# Antibody Fv substitutions against a Bacteroidota GIY-YIG domain-containing protein

A phenylalanine on a β-strand, touched by both antibody chains, marked the site on this Bacteroidota GIY-YIG domain-containing protein. All structures and binding effects here were computed and would need confirming by experiment.

Target: MTGFFVYILISSRDSSFYIGQTNNLDDRLKRHNSGHEKYTRNKGPWNIFWYTKVPSRSEAMKLERKLKNVKSRARIIAFVEQNRSVGPAA

Starting Fv: VH: QVQLVQSGAEVKKPGSSVKVSCKTSGGTFTIIIINWVRQAPGQGPEWMGRVLISYGTTNYAQKFQGRITITADKSTSTAYMELSSLTSEDTAIYYCARPEGGFFFGGLGYWGQGTLVTVSS VL: QSVLTQPPSASGTPGQRVTISCSGSSSNIGLFGVNWYQHLPGTAPKLLMSSNNKRPSGVPARFSGSKSGTSASLAISGLRSEDEADYYCASADLSKLATVFGGGTKLTVL

Structure prediction before any mutation:
Amino acid sequence: MTGFFVYILISSRDSSFYIGQTNNLDDRLKRHNSGHEKYTRNKGPWNIFWYTKVPSRSEAMKLERKLKNVKSRARIIAFVEQNRSVGPAA
Amino acid sequence: QVQLVQSGAEVKKPGSSVKVSCKTSGGTFTIIIINWVRQAPGQGPEWMGRVLISYGTTNYAQKFQGRITITADKSTSTAYMELSSLTSEDTAIYYCARPEGGFFFGGLGYWGQGTLVTVSS
Amino acid sequence: QSVLTQPPSASGTPGQRVTISCSGSSSNIGLFGVNWYQHLPGTAPKLLMSSNNKRPSGVPARFSGSKSGTSASLAISGLRSEDEADYYCASADLSKLATVFGGGTKLTVL
């Protein structure tokens, strides 16, 4: 098990965000870009806009819910900017 | 430590193409994003494009659309930037760079040594 | 390309404080943080400041940054001769998925 991740994807087509969590980030990005995921099909290609490793699935679910409850793109971007100096997990 | 090592300097004739390589090593990131930035003499830096190495997804600056191709080889952690239809205006130092952390637009904390491309007849 | 605007030059004497401005728009600095780079001829650029005011490891505390609205500023206090360099600001454009740079400021230490 490589860990627990929360991520934000950005669409190359319309710059929309998709927020998710996973235990395998590379596999999940591949799935989103295959065109078979419900909420992300027809908006590929997708890029990783931001991601972070968290200590547990519970923490991943909490952070995912927090980000999904943010009303505006500007506030999501502000959150991500505050976390730019936190490097990826070692 | 994160390192980026670029291919050597090149002298090119107008109308030809150049392909610069950037091999990255070190760090613990699962996702590697390579940006290409050039700087011509007496001018500011110019962002050219980026690639997500493990997936090959690219974004190009509008100025270079149609002339630039960025590719990646996941097995060697190497990105390539190819620029075609060269003119003297393309004489510059070409850099590859990686952002710090897991943010797509993060500050570019790691830079290659640069590749001088000179376009002259 | 008119993206971020910086004064082309700045100067100061050793020990003084110098500021370098960076002006953008609501689509870049108004939405994203500003990064600053120090560039010495013959070397690769060095990330000097990220997210407006965060210093990477190894950057002296005499470097500081701020942002207000669509403008940002880099300040260098206690100016030293080794601070003579080119300084570039950068931000992002979400709709183009692009990184954008300023034209640069050549800092001379007198």
């Amino acid at each position: 098990m490589t860990g627990f991740f929360v991520y934000i994807l950005i669409s190359s087509r319309d710059s929309s965000f998709y927020i998710g969590q996973t235990n395998n980030l590379d596999d999940r990005l591949k799935r989103h870009n295959s065109g078979h995921e419900k909420y992300t099909r027809n908006k590929g290609p997708w890029n990783i806009f931001w991601y972070t490793k968290v200590p547990s699935r519970s923490e991943a679910m909490k952070l995912e819910r927090k980000l999904k409850n943010v009303k505006s793109r500007a506030r999501i971007i502000a959150f991500v900017e505050q976390n730019r100096s936190v490097g990826p997990a070692a | 430590q994160v390192q980026l090592v670029q291919s050597g300097a090149e002298v090119k004739k107008p109308g030809s193409s150049v392909k610069v390589s950037c091999k990255t090593s070190g760090g613990t990131f699962t996702i590697i994003i390579i940006n290409w930035v050039r700087q011509a003499p007496g001018q500011g830096p110019e962002w050219m494009g980026r690639v997500l190495i493990s997936y090959g997804t690219t974004n190009y600056a509008q100025k270079f659309q149609g002339r630039i191709t960025i590719t990646a080889d996941k097995s060697t952690s190497t990105a390539y930037m190819e620029l075609s239809s060269l003119t003297s205006e393309d004489t510059a130092i070409y850099y590859c760079a990686r952002p710090e952390g897991g943010f797509f637009f993060g500050g570019l904390g790691y830079w290659g040594q640069g590749t001088l491309v000179t376009v002259s007849s | 390309q008119s993206v971020l605007t910086q004064p082309p030059s700045a100067s100061g004497t050793p020990g003084q404080r110098v500021t370098i401005s960076c002006s953008g728009s609501s689509s870049n600095i108004g939405l994203f943080g500003v990064n600053w780079y120090q560039h010495l001829p013959g070397t690769a650029p060095k990330l000097l400041m990220s997210s407006n005011n965060k210093r990477p490891s190894g950057v002296p505390a005499r470097f500081s940054g701020s942002k207000s609205g669509t403008s940002a500023s880099l300040a260098i206090s206690g100016l030293r001769s080794e601070d003579e360099a080119d300084y570039y600001c950068a931000s992002a454009d979400l709709s183009k998925l692009a990184t954008v740079f300023g034209g640069g400021t050549k800092l001379t230490v007198l």

H: and L: mark the binder's heavy and light chains, each numbered sequentially; unprefixed residues are the target's. Each candidate was built on and compared with the working design, the best so far.

## H:p.Thr57Ile + H:p.Phe103Tyr

H:Thr57 in CDR-H2 grazed Pro45, Trp46 and Asn47, while H:Phe103 in CDR-H3 lay against Phe49, Trp50, Val80 and Glu81. After both substitutions, predicted affinity was higher, and this became the working design. Isoleucine rested on Pro45, and tyrosine kept the ring contacts while hydrogen-bonding to Glu81. Either could have helped.

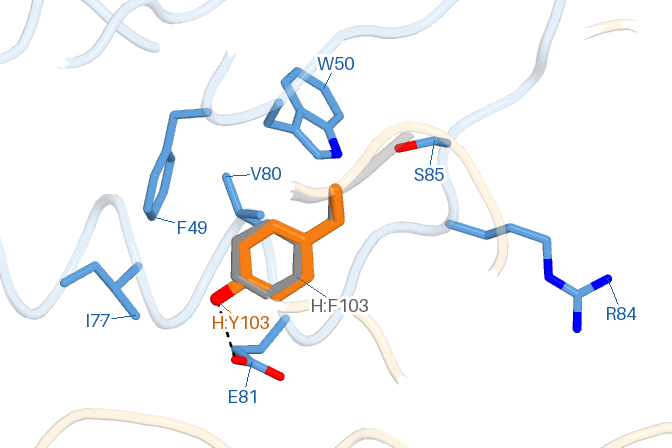
H:p.Phe103Tyr near Phe49, Trp50 and Glu81, with the old side chain gray, the new orange and target residues blue. The close-ups each come from a single predicted structure, whose polar contacts are dashed; the text counts only contacts that most of the models share.

## H:p.Leu52Asp + H:p.Tyr103Phe

H:Leu52 in CDR-H2 brushed Leu29 and Asn47; H:Tyr103 bonded to Glu81. Carrying these substitutions, the modelled complex appeared less stable than the working design. Aspartate hydrogen-bonded to Tyr51, but the binder shifted, and H:Tyr55 left Leu29 and Lys30. Those losses and the missing hydroxyl bond may have outweighed the gain.

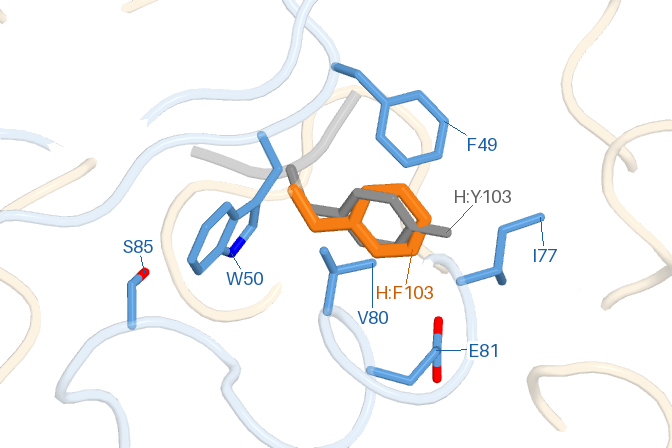
H:p.Tyr103Phe beside Phe49, Val80 and Glu81.

## H:p.Ile33Trp + H:p.Tyr103Arg

H:Ile33 in CDR-H1 just reached Ile48, and H:Tyr103 covered the patch around Phe49. Within the binder, these changes greatly decreased predicted affinity. Tryptophan met Asn47; arginine formed a salt bridge with Glu81 but sat near the positive Arg84. The salt bridge probably could not repay the loss of ring packing and of H:Phe104's backbone bond to Phe49.

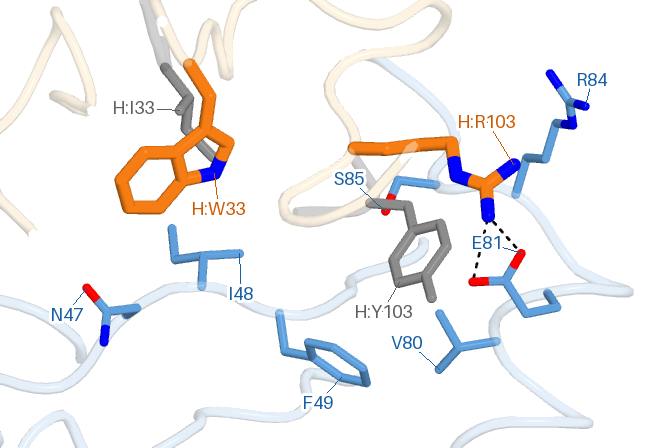
H:p.Ile33Trp + H:p.Tyr103Arg with Asn47, Phe49, Glu81 and Arg84.

## H:p.Phe104Pro + L:p.Phe32Leu

H:Phe104 lay along Asn47, Ile48 and Phe49, pairing backbones with the last. L:Phe32 in CDR-L1 touched Phe49 and Ile77. On this prediction, the substitutions would make binding weaker. Both new residues made only glancing contact in a shifted pose. Proline lacks the amide hydrogen used in strand pairing, and leucine may have been too small.

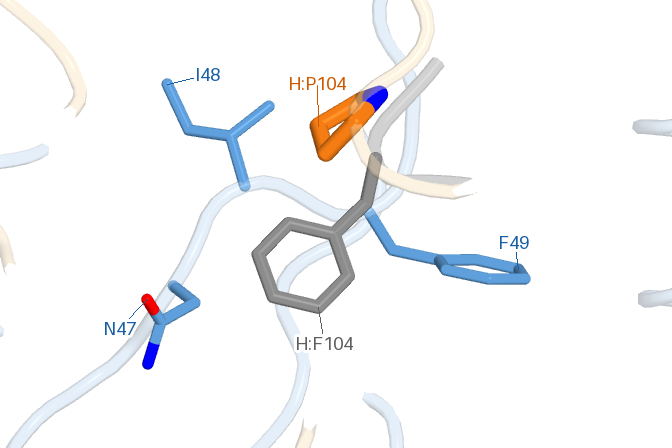
H:p.Phe104Pro alongside Asn47, Ile48 and Phe49.

## L:p.Ser51Tyr + L:p.Ser95Gln

L:Ser51 in CDR-L2 hydrogen-bonded to Glu81's backbone and side chain; L:Ser95 in CDR-L3 skimmed Ser15. This candidate was expected to bind far less avidly than the working design. Glutamine stayed peripheral, while tyrosine leaned on Glu81 and Gln82 without serine's bonds. Its bulk plausibly caused the accompanying shift, in which L:Gly33 lost its bond to Glu81.

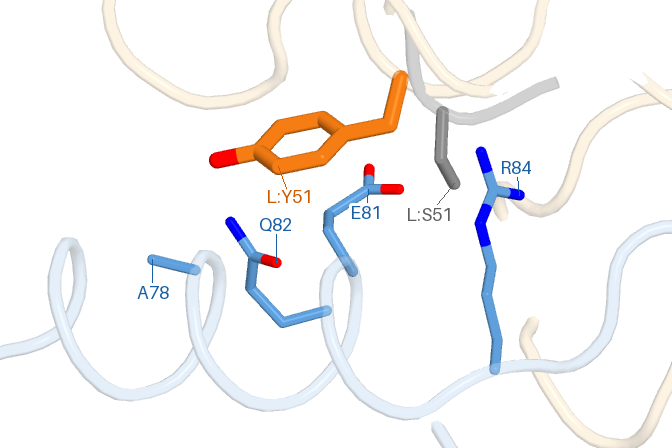
L:p.Ser51Tyr near Glu81, Gln82 and Arg84.

## H:p.Tyr55Ile + L:p.Gly33Lys

H:Tyr55 in CDR-H2 bonded to Asp26's backbone and rested on Leu29 and Lys30. L:Gly33 in CDR-L1 held Glu81 through its backbone. After these substitutions, computed affinity was much lower. No reliable pose emerged, so contacts could not explain the drop.

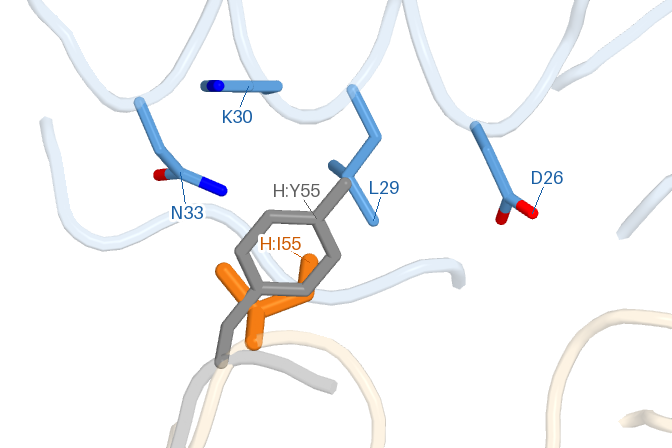
H:p.Tyr55Ile laid onto the earlier pose, near Asp26, Leu29 and Lys30.

## H:p.Phe29Ser + L:p.Ser51Asp

H:Phe29 in CDR-H1 touched Gly87 in the target's tail, and L:Ser51 bonded to Glu81. With both replaced, the modelled complex appeared far less stable than the working design. Serine met Ala89, and aspartate paired with Arg84 but lay close to Glu81. Repulsion between the acids may have contributed, as the binder moved and lost its backbone bond to Phe49.

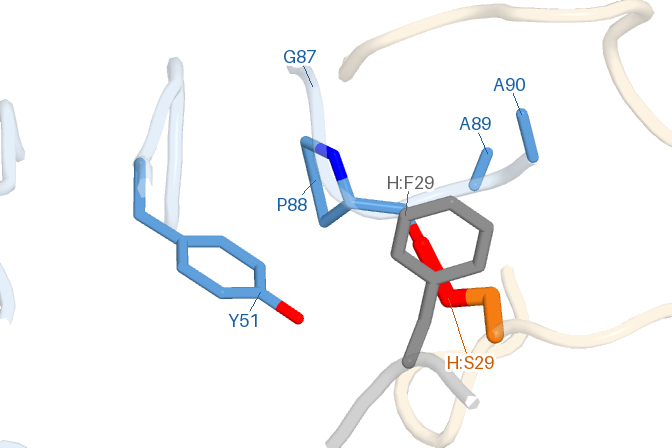
H:p.Phe29Ser beside Gly87, Pro88 and Ala89.

## H:p.Phe105Met + L:p.Leu94Arg

H:Phe105 in CDR-H3 sat against Phe49. L:Leu94 in CDR-L3 contacted Ile10 and Arg73, its backbone bonding to Ser15. These changes sharply decreased predicted affinity. The binder could not be placed with confidence, so repulsion between the new arginine and Arg73 remained conjecture.

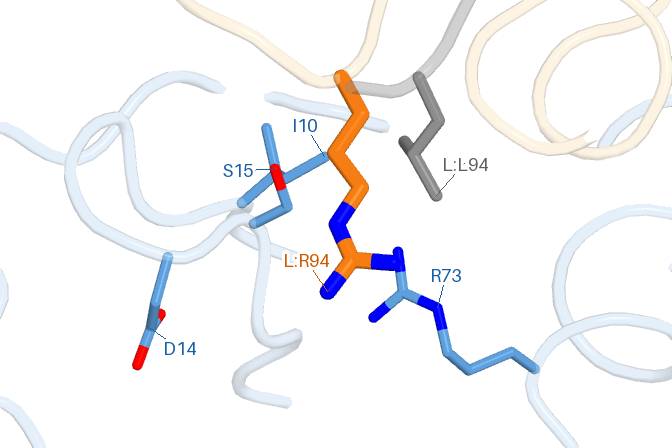
L:p.Leu94Arg with Ile10, Ser15 and Arg73.

## H:p.Gly102Thr + H:p.Phe104Leu

In CDR-H3, H:Gly102 made backbone bonds to Tyr51 and Ser85, and H:Phe104 lined Asn47 to Phe49. On this prediction, the pair would make binding stronger, and it was carried forward. Threonine added a side-chain bond to Tyr51's backbone and nestled among Tyr51, Ser85 and Ala90; leucine preserved the pairing with Phe49. H:Val2, H:Thr28 and H:Phe29 gained contact with Pro88, suggesting a better-held tail.

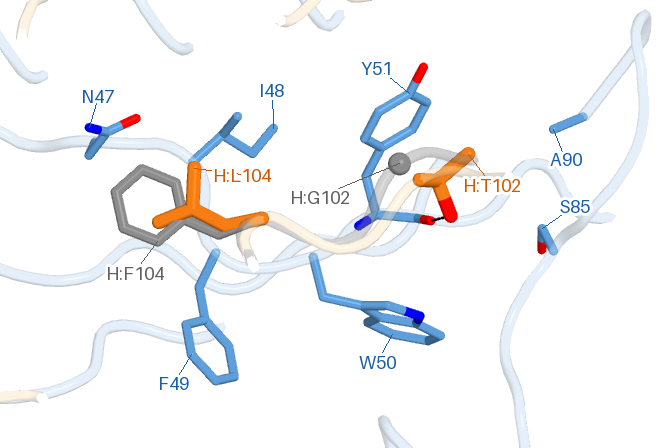
H:p.Gly102Thr + H:p.Phe104Leu with Phe49, Tyr51, Ser85 and Ala90.

## H:p.Leu52Asn + H:p.Ile57Leu

H:Leu52 now lay against Asn47 and Ile48, while H:Ile57 only grazed Asn33, Trp46 and Asn47. This candidate was expected to bind more avidly than the working design, and replaced it. Asparagine scarcely reached Leu29, but leucine settled on Pro45 and Asn47, and L:Leu97 also met Asn47. A better fit there may have been responsible.

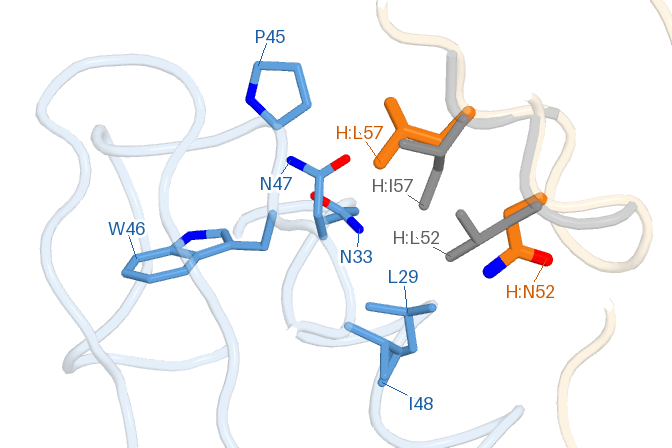
H:p.Leu52Asn + H:p.Ile57Leu near Leu29, Pro45 and Asn47.

## H:p.Gly27Ser + H:p.Leu57Phe

H:Gly27 in CDR-H1 brushed Pro88; H:Leu57 covered Pro45 and Asn47. After these substitutions, predicted affinity was lower. Serine found no lasting contact, and phenylalanine lay on Asn33 instead, perhaps fitting leucine's niche poorly. H:Thr30 also lost Phe5 and Leu25.

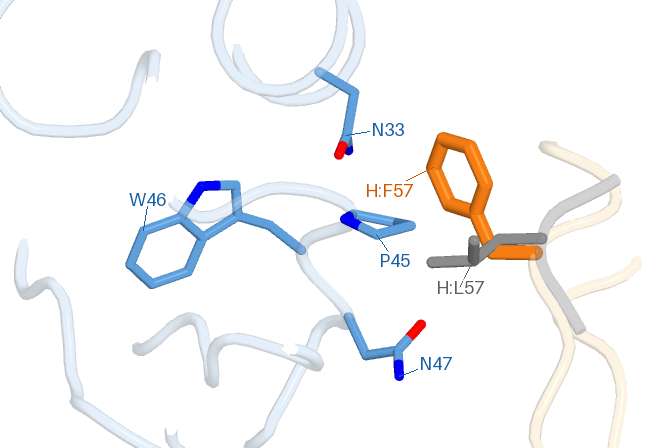
H:p.Leu57Phe among Asn33, Pro45 and Asn47.

## H:p.Thr102Gly + H:p.Tyr103Phe

H:Thr102 bridged Tyr51 and Ser85, and H:Tyr103 bonded to Glu81. Carrying both reversions, the modelled complex appeared much less stable than the working design. Backbone bonding and ring packing persisted at these positions, but threonine's packing and the hydroxyl bonds vanished, as did some Pro88 contacts. A looser hold on both tail and helix was the likely cost.

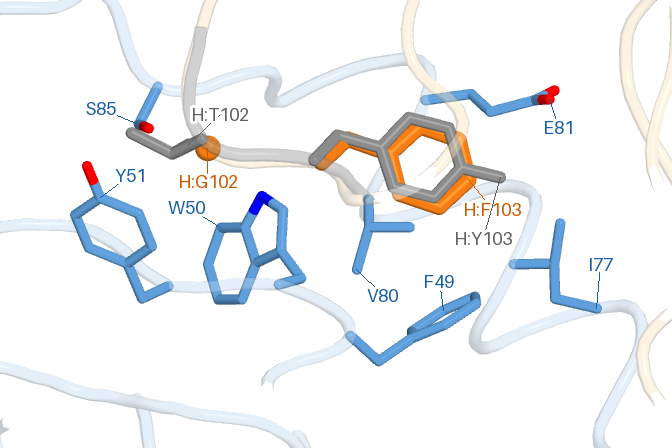
H:p.Thr102Gly + H:p.Tyr103Phe with Phe49, Tyr51, Glu81 and Ser85.

## H:p.Tyr110Phe + L:p.Gly33Asp

H:Tyr110 in CDR-H3 skimmed Gly87 and Pro88; L:Gly33's backbone bonded to Glu81. These changes greatly decreased computed affinity. Aspartate kept that bond but pressed its negative charge against Glu81, probably unfavorably. Phenylalanine made no persistent contact, and H:Val2 and H:Thr28 lost Pro88.

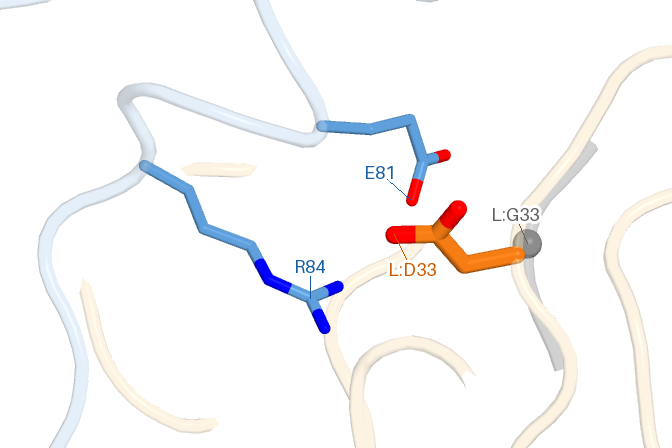
L:p.Gly33Asp beside Glu81 and Arg84.

## H:p.Thr28Asn + H:p.Tyr103Leu

H:Thr28 in CDR-H1 paired backbones with Pro88; H:Tyr103 contacted Phe49, Val80 and Glu81. On this prediction, binding would be about the same, and the working design stayed. Asparagine retained the backbone bond, and leucine fitted against Phe49, Trp50, Glu81 and Arg84. This packing, with new contacts elsewhere to Ile48 and Ile10, may have offset the lost hydroxyl bond.

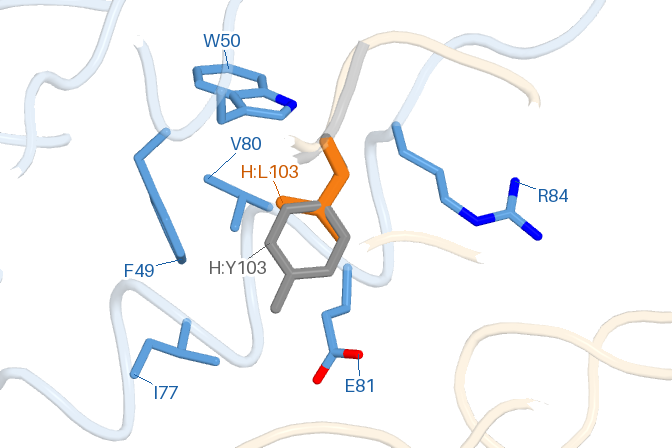
H:p.Tyr103Leu among Phe49, Trp50, Glu81 and Arg84.

## H:p.Tyr55Lys + H:p.Thr102Glu

H:Tyr55 rested on Lys30 and Asn33, and H:Thr102 sat among Tyr51, Ser85 and Ala90. This candidate was expected to bind far less avidly than the working design. Without a dependable pose, repulsion from Lys30 and burial of glutamate's charge were only possibilities.

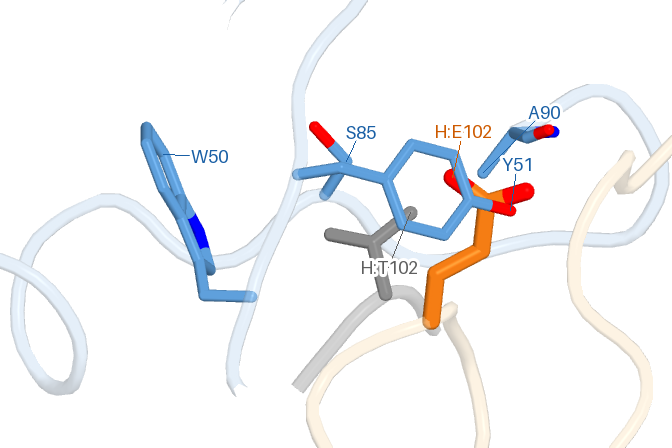
H:p.Thr102Glu laid onto the earlier pose, near Tyr51, Ser85 and Ala90.

## H:p.Ser54His + H:p.Thr102Gln

H:Ser54 in CDR-H2 grazed Asp26; H:Thr102's hydroxyl bonded to the backbones of Tyr51 and Ser85. After these substitutions, predicted affinity was lower. Histidine remained marginal. Glutamine kept the backbone pairing but not the side-chain bonds, and Pro88 contacts fell away, suggesting it was too long for threonine's role.

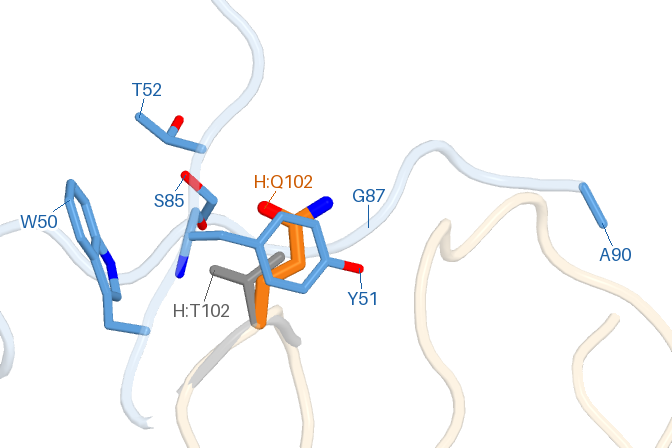
H:p.Thr102Gln with Tyr51, Ser85 and Ala90.

## H:p.Phe105Asp + L:p.Ser51Asn

H:Phe105 touched Phe49, and L:Ser51 hydrogen-bonded to Glu81 and Arg84. These changes steeply decreased predicted affinity. No trustworthy pose was available to explain it, though aspartate would be a poor partner for Phe49's nonpolar ring.

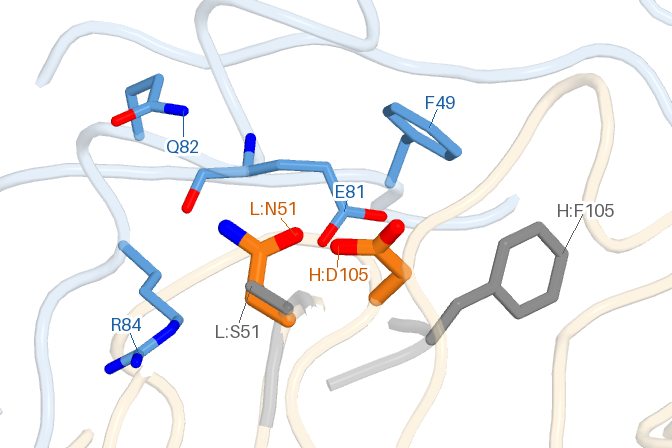
H:p.Phe105Asp + L:p.Ser51Asn laid onto the earlier pose, near Phe49, Glu81 and Arg84.

## The resulting design

The best design came from the H:p.Leu52Asn + H:p.Ile57Leu candidate. Relative to the start, it carried H:p.Leu52Asn + H:p.Thr57Leu + H:p.Gly102Thr + H:p.Phe103Tyr + H:p.Phe104Leu and was predicted to bind far better, with a confidently modelled interface.

Final Fv: VH: QVQLVQSGAEVKKPGSSVKVSCKTSGGTFTIIIINWVRQAPGQGPEWMGRVNISYGLTNYAQKFQGRITITADKSTSTAYMELSSLTSEDTAIYYCARPEGTYLFGGLGYWGQGTLVTVSS VL: QSVLTQPPSASGTPGQRVTISCSGSSSNIGLFGVNWYQHLPGTAPKLLMSSNNKRPSGVPARFSGSKSGTSASLAISGLRSEDEADYYCASADLSKLATVFGGGTKLTVL

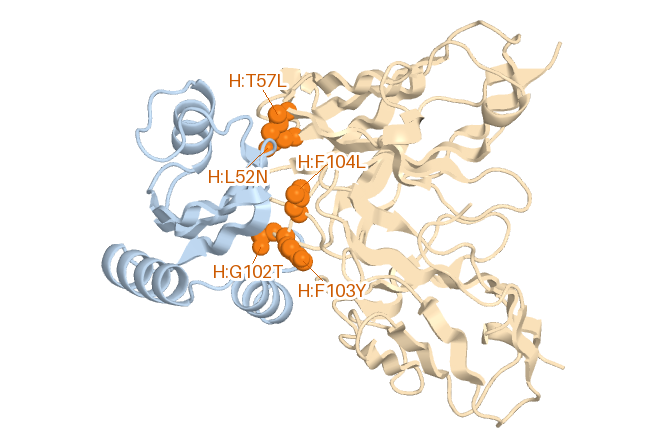
The final complex, with the target pale blue, the binder pale orange and side chains that differ from the start as orange spheres.

## What the predictions favored

The predictions favored a CDR-H3 paired with the target's strand at Phe49 and Tyr51. That meant a small hydroxyl-bearing residue at H:102 (threonine), tyrosine or leucine at H:103, a nonpolar residue with a free backbone amide at H:104, and phenylalanine retained at H:105. Around this core, they favored leucine at H:57 against Pro45, tyrosine at H:55, CDR-H1 contact with Pro88, and nonpolar packing from L:Phe32 and L:Leu94. Beside Glu81, the small, neutral L:Gly33 and L:Ser51 fared best.

They disfavored bulk or charge at L:33 and L:51, glycine or long polar side chains at H:102, arginine at H:103 and proline at H:104. New salt bridges to Glu81 or Arg84 each brought a like charge near the other residue. Because substitutions always came in pairs, these single-position preferences remained inferences.